# Shaping a minibinder against a peptidase S24/S26 domain protein

Our starting design is a 90-residue minibinder that lays its first strand along the N-terminal stretch of its target, a peptidase S24/S26A/S26B/S26C domain-containing protein from unclassified Oscillospiraceae.

Here is the target: MVKAIPTDEYFSLVREQLSVQGKAFVRVTGNSMQPLLYHLRDGAVIVPPAKIRVGDIVLYDRQNGRFALHRVIWKGKTSFKMAGDNQYYIDKNLNYDQIVGVVSEIERKGKRISCNSFGLRLYSFWVIVITGPRIFIHKAAAKIKSIMFHSGGKAKKGDQ

And here is the starting binder: EEIKAEFLIYDPDYGDEYILSIRIDPKKRKVYVKAYLMEGPGGGVYPFSLKKSKNEKLKEKIKKFVEKVIKVLKKHGYLPEDAEYEIEFL

This is the structural model for those sequences.
Amino acid sequence: MVKAIPTDEYFSLVREQLSVQGKAFVRVTGNSMQPLLYHLRDGAVIVPPAKIRVGDIVLYDRQNGRFALHRVIWKGKTSFKMAGDNQYYIDKNLNYDQIVGVVSEIERKGKRISCNSFGLRLYSFWVIVITGPRIFIHKAAAKIKSIMFHSGGKAKKGDQ
Amino acid sequence: EEIKAEFLIYDPDYGDEYILSIRIDPKKRKVYVKAYLMEGPGGGVYPFSLKKSKNEKLKEKIKKFVEKVIKVLKKHGYLPEDAEYEIEFL
Repeated sequence: MVKAIPTDEYFSLVREQLSVQGKAFVRVTGNSMQPLLYHLRDGAVIVPPAKIRVGDIVLYDRQNGRFALHRVIWKGKTSFKMAGDNQYYIDKNLNYDQIVGVVSEIERKGKRISCNSFGLRLYSFWVIVITGPRIFIHKAAAKIKSIMFHSGGKAKKGDQ
Repeated sequence: EEIKAEFLIYDPDYGDEYILSIRIDPKKRKVYVKAYLMEGPGGGVYPFSLKKSKNEKLKEKIKKFVEKVIKVLKKHGYLPEDAEYEIEFL
């Protein structure tokens, strides 16, 4: 059985690489950045954080032993918001100081693609535009399902 | 239980960048190291043979980095402090 390096130890090495060589690589884990980035298929080249733009993908240290690789969807003077492209909630009130790095390039299906390429810039624009609507629709659908399965007069079906 | 991690290593003399795949086998006391060459933007990511490479400066840089990874894992109790690991380039 093959086990990944423990999270905190892995990212301490990533931070050191960012400091020493100005770049680091992280393998994508989890499904939150689909359909762009798939678990263990794809990876990201990150650079030290600078001025963050809406649409950037950041590696964020939650400071609870967990890290996230998500897209910046809004930025304010003292905080920002991010969301995974395949996520139905928004991470709010995030601290700029907790950004470990910004994704400059992706390794996707064995290809090296710059985040400044026209295709990825267009993709990020559309993902941001649809973030609110898709979360709203998802939550509305879940509430309608809950109401329908709790309304009287109908027998419950199997895994309703 | 094998331990796996991937990192970026670059060769500043030639500007080449590699994805380094490290796999530690504690039972065999071996560390397997595989590299993938990253071509420029729009290009591919291809296997690169460290075993056959004559770039000894790159190999030494990789060896030192792998030893650092092992040292971090020992410090935090994931590998025995007194174990020695043979690095095998693939």

That first strand forms backbone hydrogen bonds with the target's Met1, Lys3 and Ile5, then runs past its helical Tyr10 and Gln17 toward Phe25. The binder's helix lies against the target's Glu9, Leu13 and Glu16. Further along, a binder loop and strand meet the target's Gly110 and Arg112.

All structures and binding effects here are computed, and none has been tested experimentally. We compare each candidate with the baseline, the best design so far.

## 1. Serine 49 to asparagine

We begin by changing the binder's serine 49 to asparagine, and computed binding holds level. Neither side chain makes lasting contact with the target from this loop, so exchanging one small polar group for another plausibly matters little. The baseline stays.

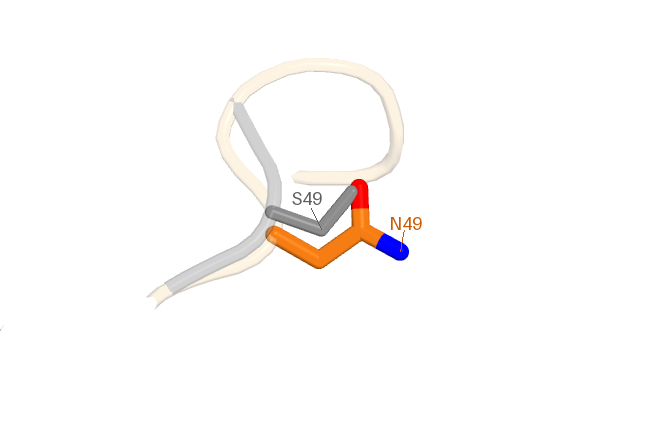
Serine 49 to asparagine, with the old side chain gray and the new one orange; target residues, blue in these close-ups, are too distant to appear. In every panel, a dashed line is a polar contact in that particular model; the discussion ignores those that don't recur across predictions.

## 2. Tyrosine 10 to arginine

With tyrosine 10 changed to arginine, the candidate is expected to be a weaker binder. The tyrosine rests against the target's Gln21. Arginine keeps that contact and even adds a hydrogen bond to the Gln21 backbone. Perhaps a flat, rigid ring suits this spot better than a flexible, charged chain. We keep tyrosine.

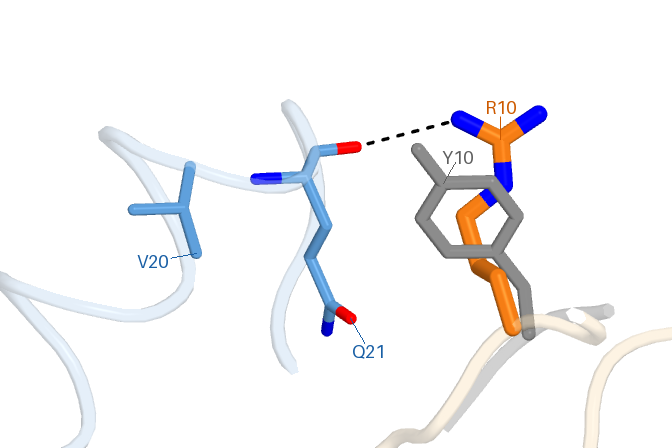
Tyrosine 10 to arginine, beside the target's Val20 and Gln21.

## 3. Proline 41 to valine

Changing proline 41 to valine makes no real difference to computed binding. From its loop, the proline only grazes the target's Arg112, while valine settles against both Arg112 and Ser114. That extra contact apparently adds little, and proline remains.

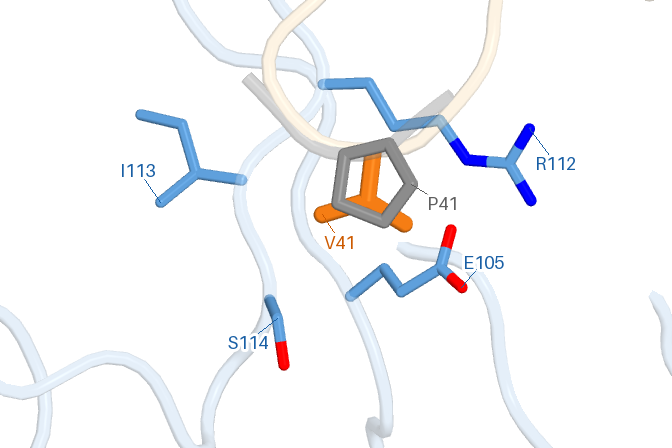
Proline 41 to valine, with the target's Glu105, Arg112, Ile113 and Ser114.

## 4. Leucine 8 to glutamate

Next comes leucine 8 to glutamate, and computed binding drops sharply. This first-strand leucine nestles among the target's Lys23, Ala24 and Phe25, while its backbone hydrogen-bonds to Gln17 and Gln21. With glutamate, the complex cannot be modeled reliably. A likely reason is the cost of stripping water from a charged group to put it in a hydrophobic niche. Leucine stays.

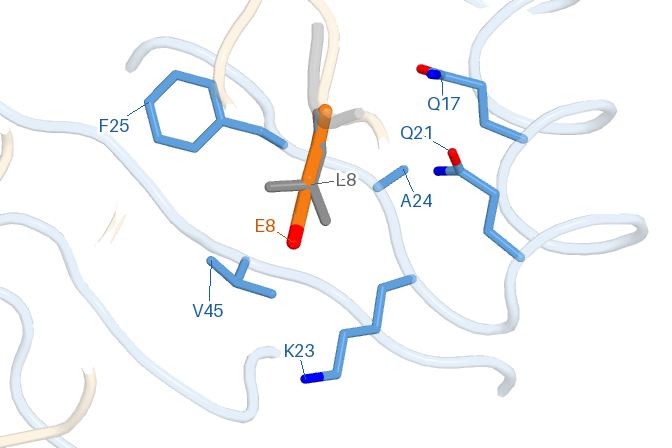
Leucine 8 to glutamate, among the target's Gln17, Gln21, Lys23, Ala24, Phe25 and Val45.

## 5. Proline 41 to leucine

Now we take proline 41 to leucine, and computed binding is again essentially unchanged. Proline's light touch on the target's Arg112 gives way to no persistent contact. Valine added contact and leucine loses it, both without consequence, which suggests this side chain carries little load. We leave the baseline alone.

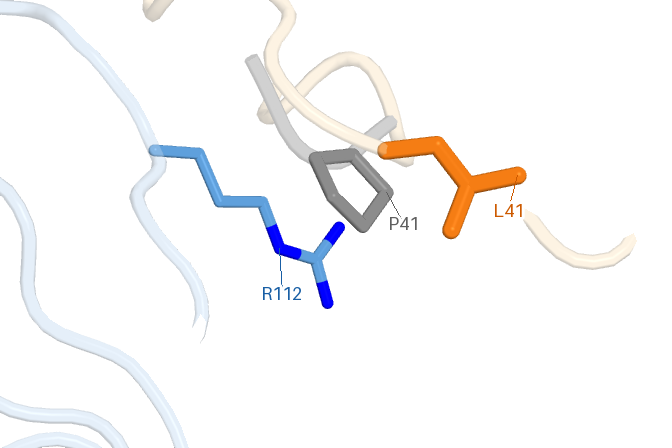
Proline 41 to leucine, near the target's Arg112.

## 6. Alanine 5 to isoleucine

Computed binding goes down when alanine 5 becomes isoleucine. The alanine fits against the target's Ile5 and Tyr10, whereas isoleucine touches only Ile5. Next door, the binder's Lys4 loses its backbone hydrogen bonds to the target's Lys3 and Ile5, although the binder's His76 gains a hydrogen bond to the target's Glu9. The branched side chain may be prying the paired backbones apart. We keep alanine.

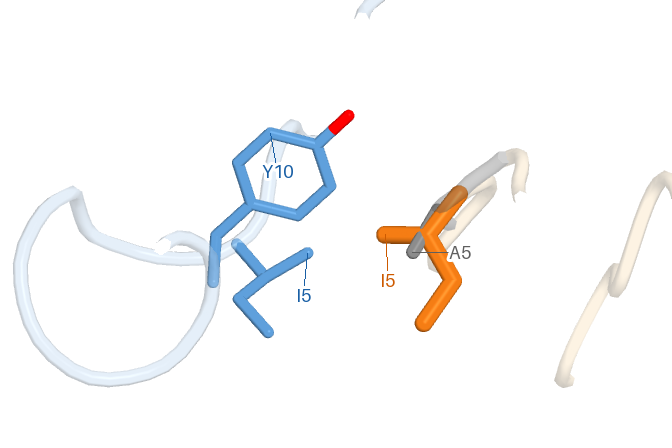
Alanine 5 to isoleucine, against the target's Ile5 and Tyr10.

## 7. Tyrosine 46 to arginine

We change tyrosine 46 to arginine, and computed binding goes up. Neither residue engages the target consistently from the binder's fourth strand. Elsewhere, the binder's Glu2 loses touch with the target's Val2, and the binder's Gly42 loses its backbone hydrogen bond to the target's Arg112. The contacts do not explain the gain. This candidate becomes the baseline, carrying Arg46 forward.

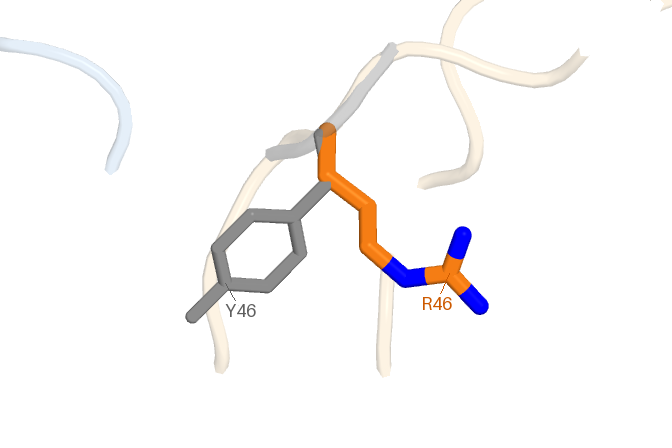
Tyrosine 46 to arginine, with no target residue near enough to draw.

## 8. Valine 45 to isoleucine

Swapping the binder's valine 45 for isoleucine leaves computed binding about where it was. Both hydrogen-bond through the backbone to the target's Gly110 and lean on its Glu107, while another side-chain contact shifts from Gly110 to Arg112. Both are branched residues that favor strands, which may make them interchangeable here. Valine remains.

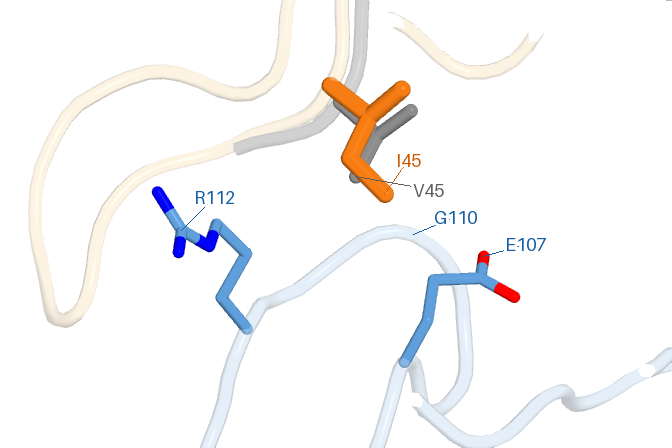
Valine 45 to isoleucine, with the target's Glu107, Gly110 and Arg112.

## 9. Valine 69 to leucine

Valine 69 to leucine gives what is expected to be a weaker binder. From the binder's helix, valine meets the target's Leu13. Leucine reaches the target's Ile5 instead, and the backbone hydrogen bond between that residue and the binder's Lys4 disappears. Both side chains are hydrophobic, so the difficulty is probably shape. We keep valine.

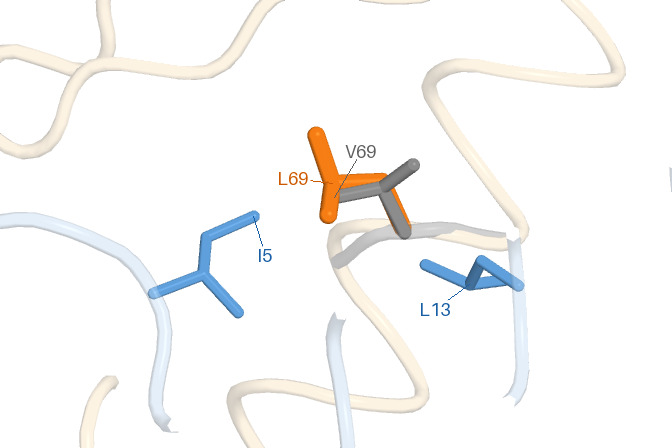
Valine 69 to leucine, near the target's Ile5 and Leu13.

## 10. Glutamate 6 to glutamine

When glutamate 6 becomes glutamine, computed binding scarcely moves. The salt bridge from this first-strand position to the target's Arg27 turns into a hydrogen bond. Contact with the target's Phe25 survives, as does the backbone's hydrogen bond to its Tyr10. A neutral polar partner seems enough for Arg27, and the baseline is unchanged.

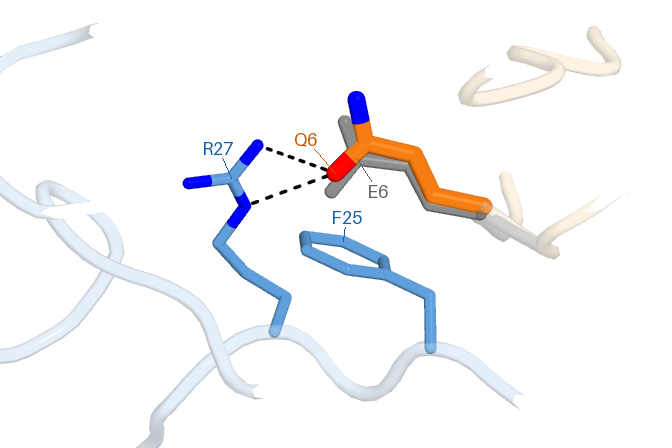
Glutamate 6 to glutamine, beside the target's Phe25 and Arg27.

## 11. Valine 69 to alanine

Here we take valine 69 to alanine, and computed binding falls. Alanine still touches the target's Leu13, and the binder's Phe65 now does too, but a lone methyl group probably fills the space less well. With both larger and smaller replacements faring worse, this helix position appears to need a close fit. Valine stays.

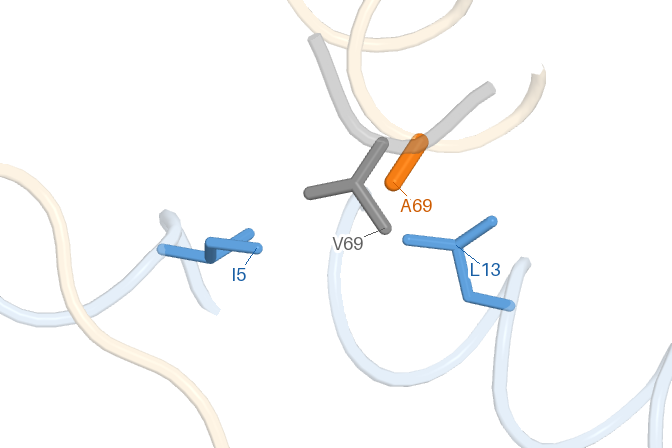
Valine 69 to alanine, with the target's Ile5 and Leu13.

## 12. Glutamate 2 to tyrosine

Replacing glutamate 2 with tyrosine has no clear effect on computed binding. Both hydrogen-bond to the target's Met1 and Lys3 backbone to backbone, and the ring adds contact with its Val2. The main chain probably does the work at this end of the strand, so the substitution is set aside.

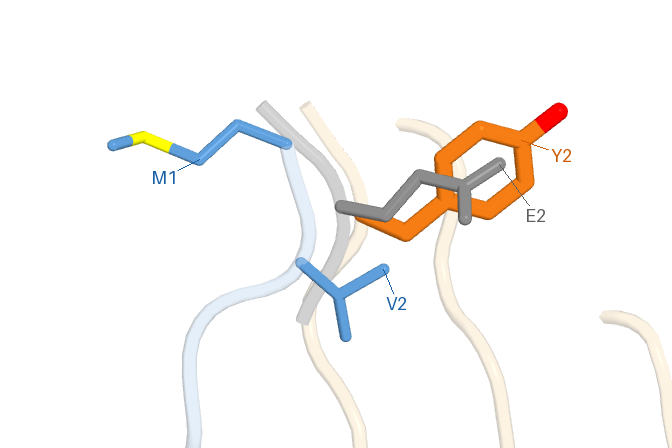
Glutamate 2 to tyrosine, alongside the target's Met1 and Val2.

## 13. Isoleucine 9 to tryptophan

With isoleucine 9 changed to tryptophan, we expect a much weaker binder. The isoleucine only brushes the target's Gln17 and Gln21, yet the tryptophan candidate yields no trustworthy placement on the target. The bulky ring may crowd those glutamines or disturb the binder's first strand, right beside its Leu8. Light contact need not mean spare room. We keep isoleucine.

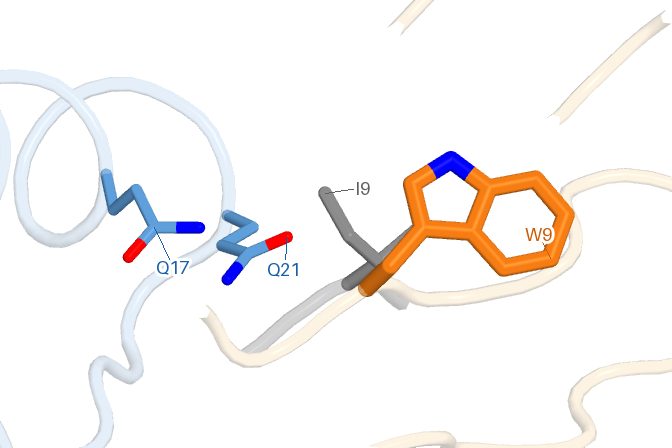
Isoleucine 9 to tryptophan, near the target's Gln17 and Gln21.

## 14. Glutamate 1 to isoleucine

Glutamate 1 to isoleucine leaves computed binding steady. At the very tip of the binder, either side chain lies against the target's Met1 and Lys3. Chain ends are often mobile, which may explain why trading a charge for a hydrocarbon matters so little. The baseline stands.

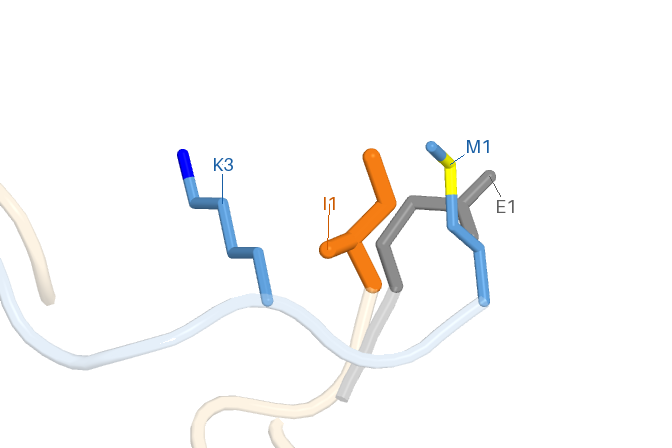
Glutamate 1 to isoleucine, with the target's Met1 and Lys3.

## 15. Lysine 4 to valine

For lysine 4 to valine, the expectation is neither a stronger nor a weaker binder. Valine preserves the contact with the target's Val2 and the backbone hydrogen bonds to its Lys3 and Ile5. The pairing seems not to need lysine's charge, but with nothing gained, lysine stays.

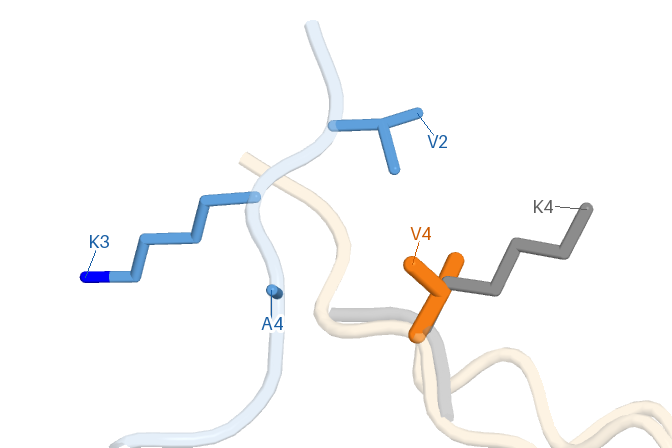
Lysine 4 to valine, opposite the target's Val2, Lys3 and Ala4.

## 16. Glutamate 17 to aspartate

Shortening glutamate 17 to aspartate makes computed binding go up. From the binder's second strand, both acids form salt bridges with the target's Lys23 and Arg112, but aspartate's close packing shifts from Lys23 to Arg112. The binder's Gly42 regains its backbone hydrogen bond to Arg112, its Tyr10 now touches Lys23, and its Glu2 returns to the target's Val2. The shorter acid may let the surfaces settle closer together. Asp17 joins Arg46 in the baseline.

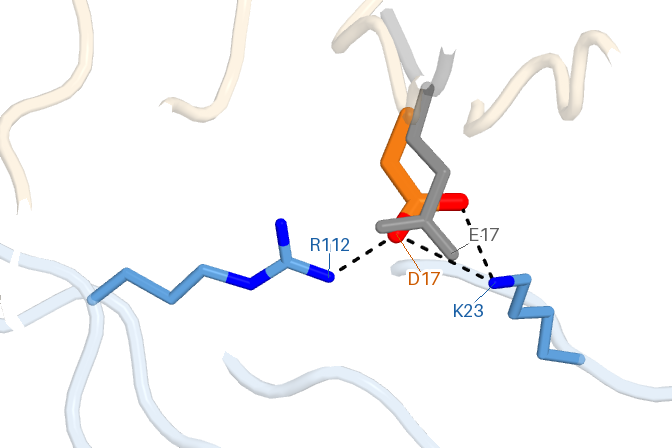
Glutamate 17 to aspartate, with the target's Lys23 and Arg112.

## 17. Glutamate 1 to aspartate

We change glutamate 1 to aspartate, and computed binding stays much the same. In this baseline, the terminal glutamate forms a salt bridge with the target's Lys3, while aspartate rests against its Met1 instead. As with isoleucine, the tip seems indifferent to the exchange. Glutamate remains.

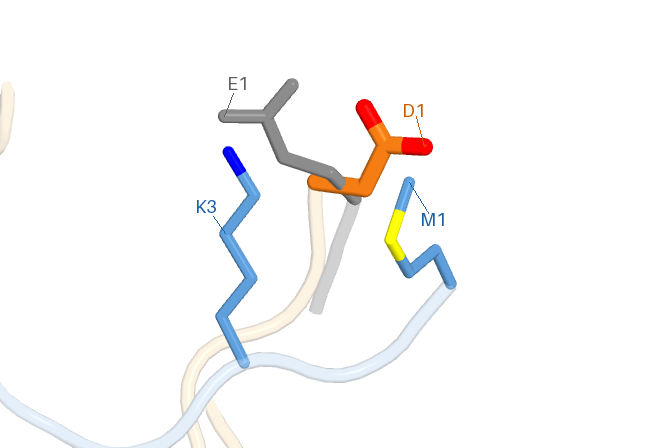
Glutamate 1 to aspartate, near the target's Met1 and Lys3.

## 18. Glycine 44 to proline

Changing glycine 44 to proline produces what is expected to be a stronger binder. Both residues only skim the target's Gly110 and Lys111, so contacts offer no explanation. Proline restricts backbone motion and might hold this loop ready for the hydrogen bonds made by the binder's neighboring Gly43 and Val45. We carry Pro44 forward.

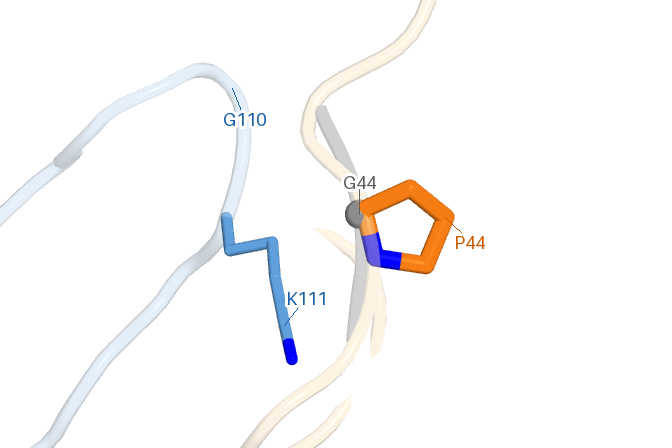
Glycine 44 to proline, beside the target's Gly110 and Lys111.

## What this target asks of a binder

The best design combines tyrosine 46 to arginine, glutamate 17 to aspartate and glycine 44 to proline. It is expected to be a much stronger binder than the start, and its interface is modeled with confidence.

Its sequence is: EEIKAEFLIYDPDYGDDYILSIRIDPKKRKVYVKAYLMEGPGGPVRPFSLKKSKNEKLKEKIKKFVEKVIKVLKKHGYLPEDAEYEIEFL

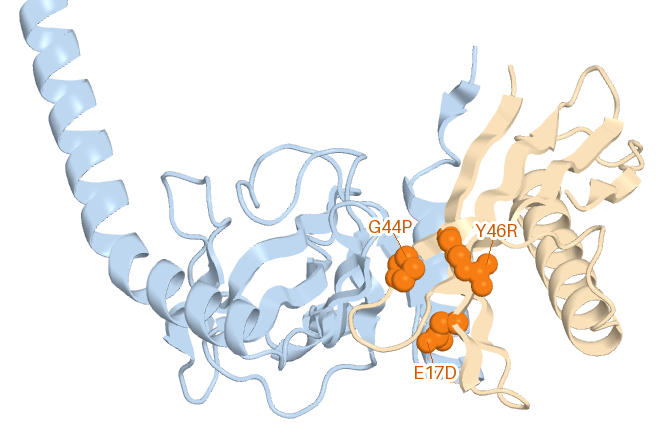
The final complex, with the target pale blue, the binder pale orange and the side chains that differ from the start as orange spheres.

The predictions favor a first strand that pairs with the target's N-terminal backbone, with a small residue at binder position 5 and a hydrophobic Leu8 against the target's Ala24 and Phe25. Beside these, they prefer the binder's Ile9 to tryptophan and its Tyr10 to arginine. On the binder's helix, they favor a valine-sized residue at position 69, facing the target's Leu13.

For the target's Lys23 and Arg112, the predictions favor a short acid at binder position 17. They also favor proline at binder position 44 and arginine at 46, though the contacts explain neither preference. Binder positions 1, 2, 4, 6, 41, 45 and 49 tolerate the substitutions tried.

What the predictions disfavor is charge at binder position 8, extra bulk at 5 or 9, and a larger or smaller side chain at 69, even where the change brings a new contact.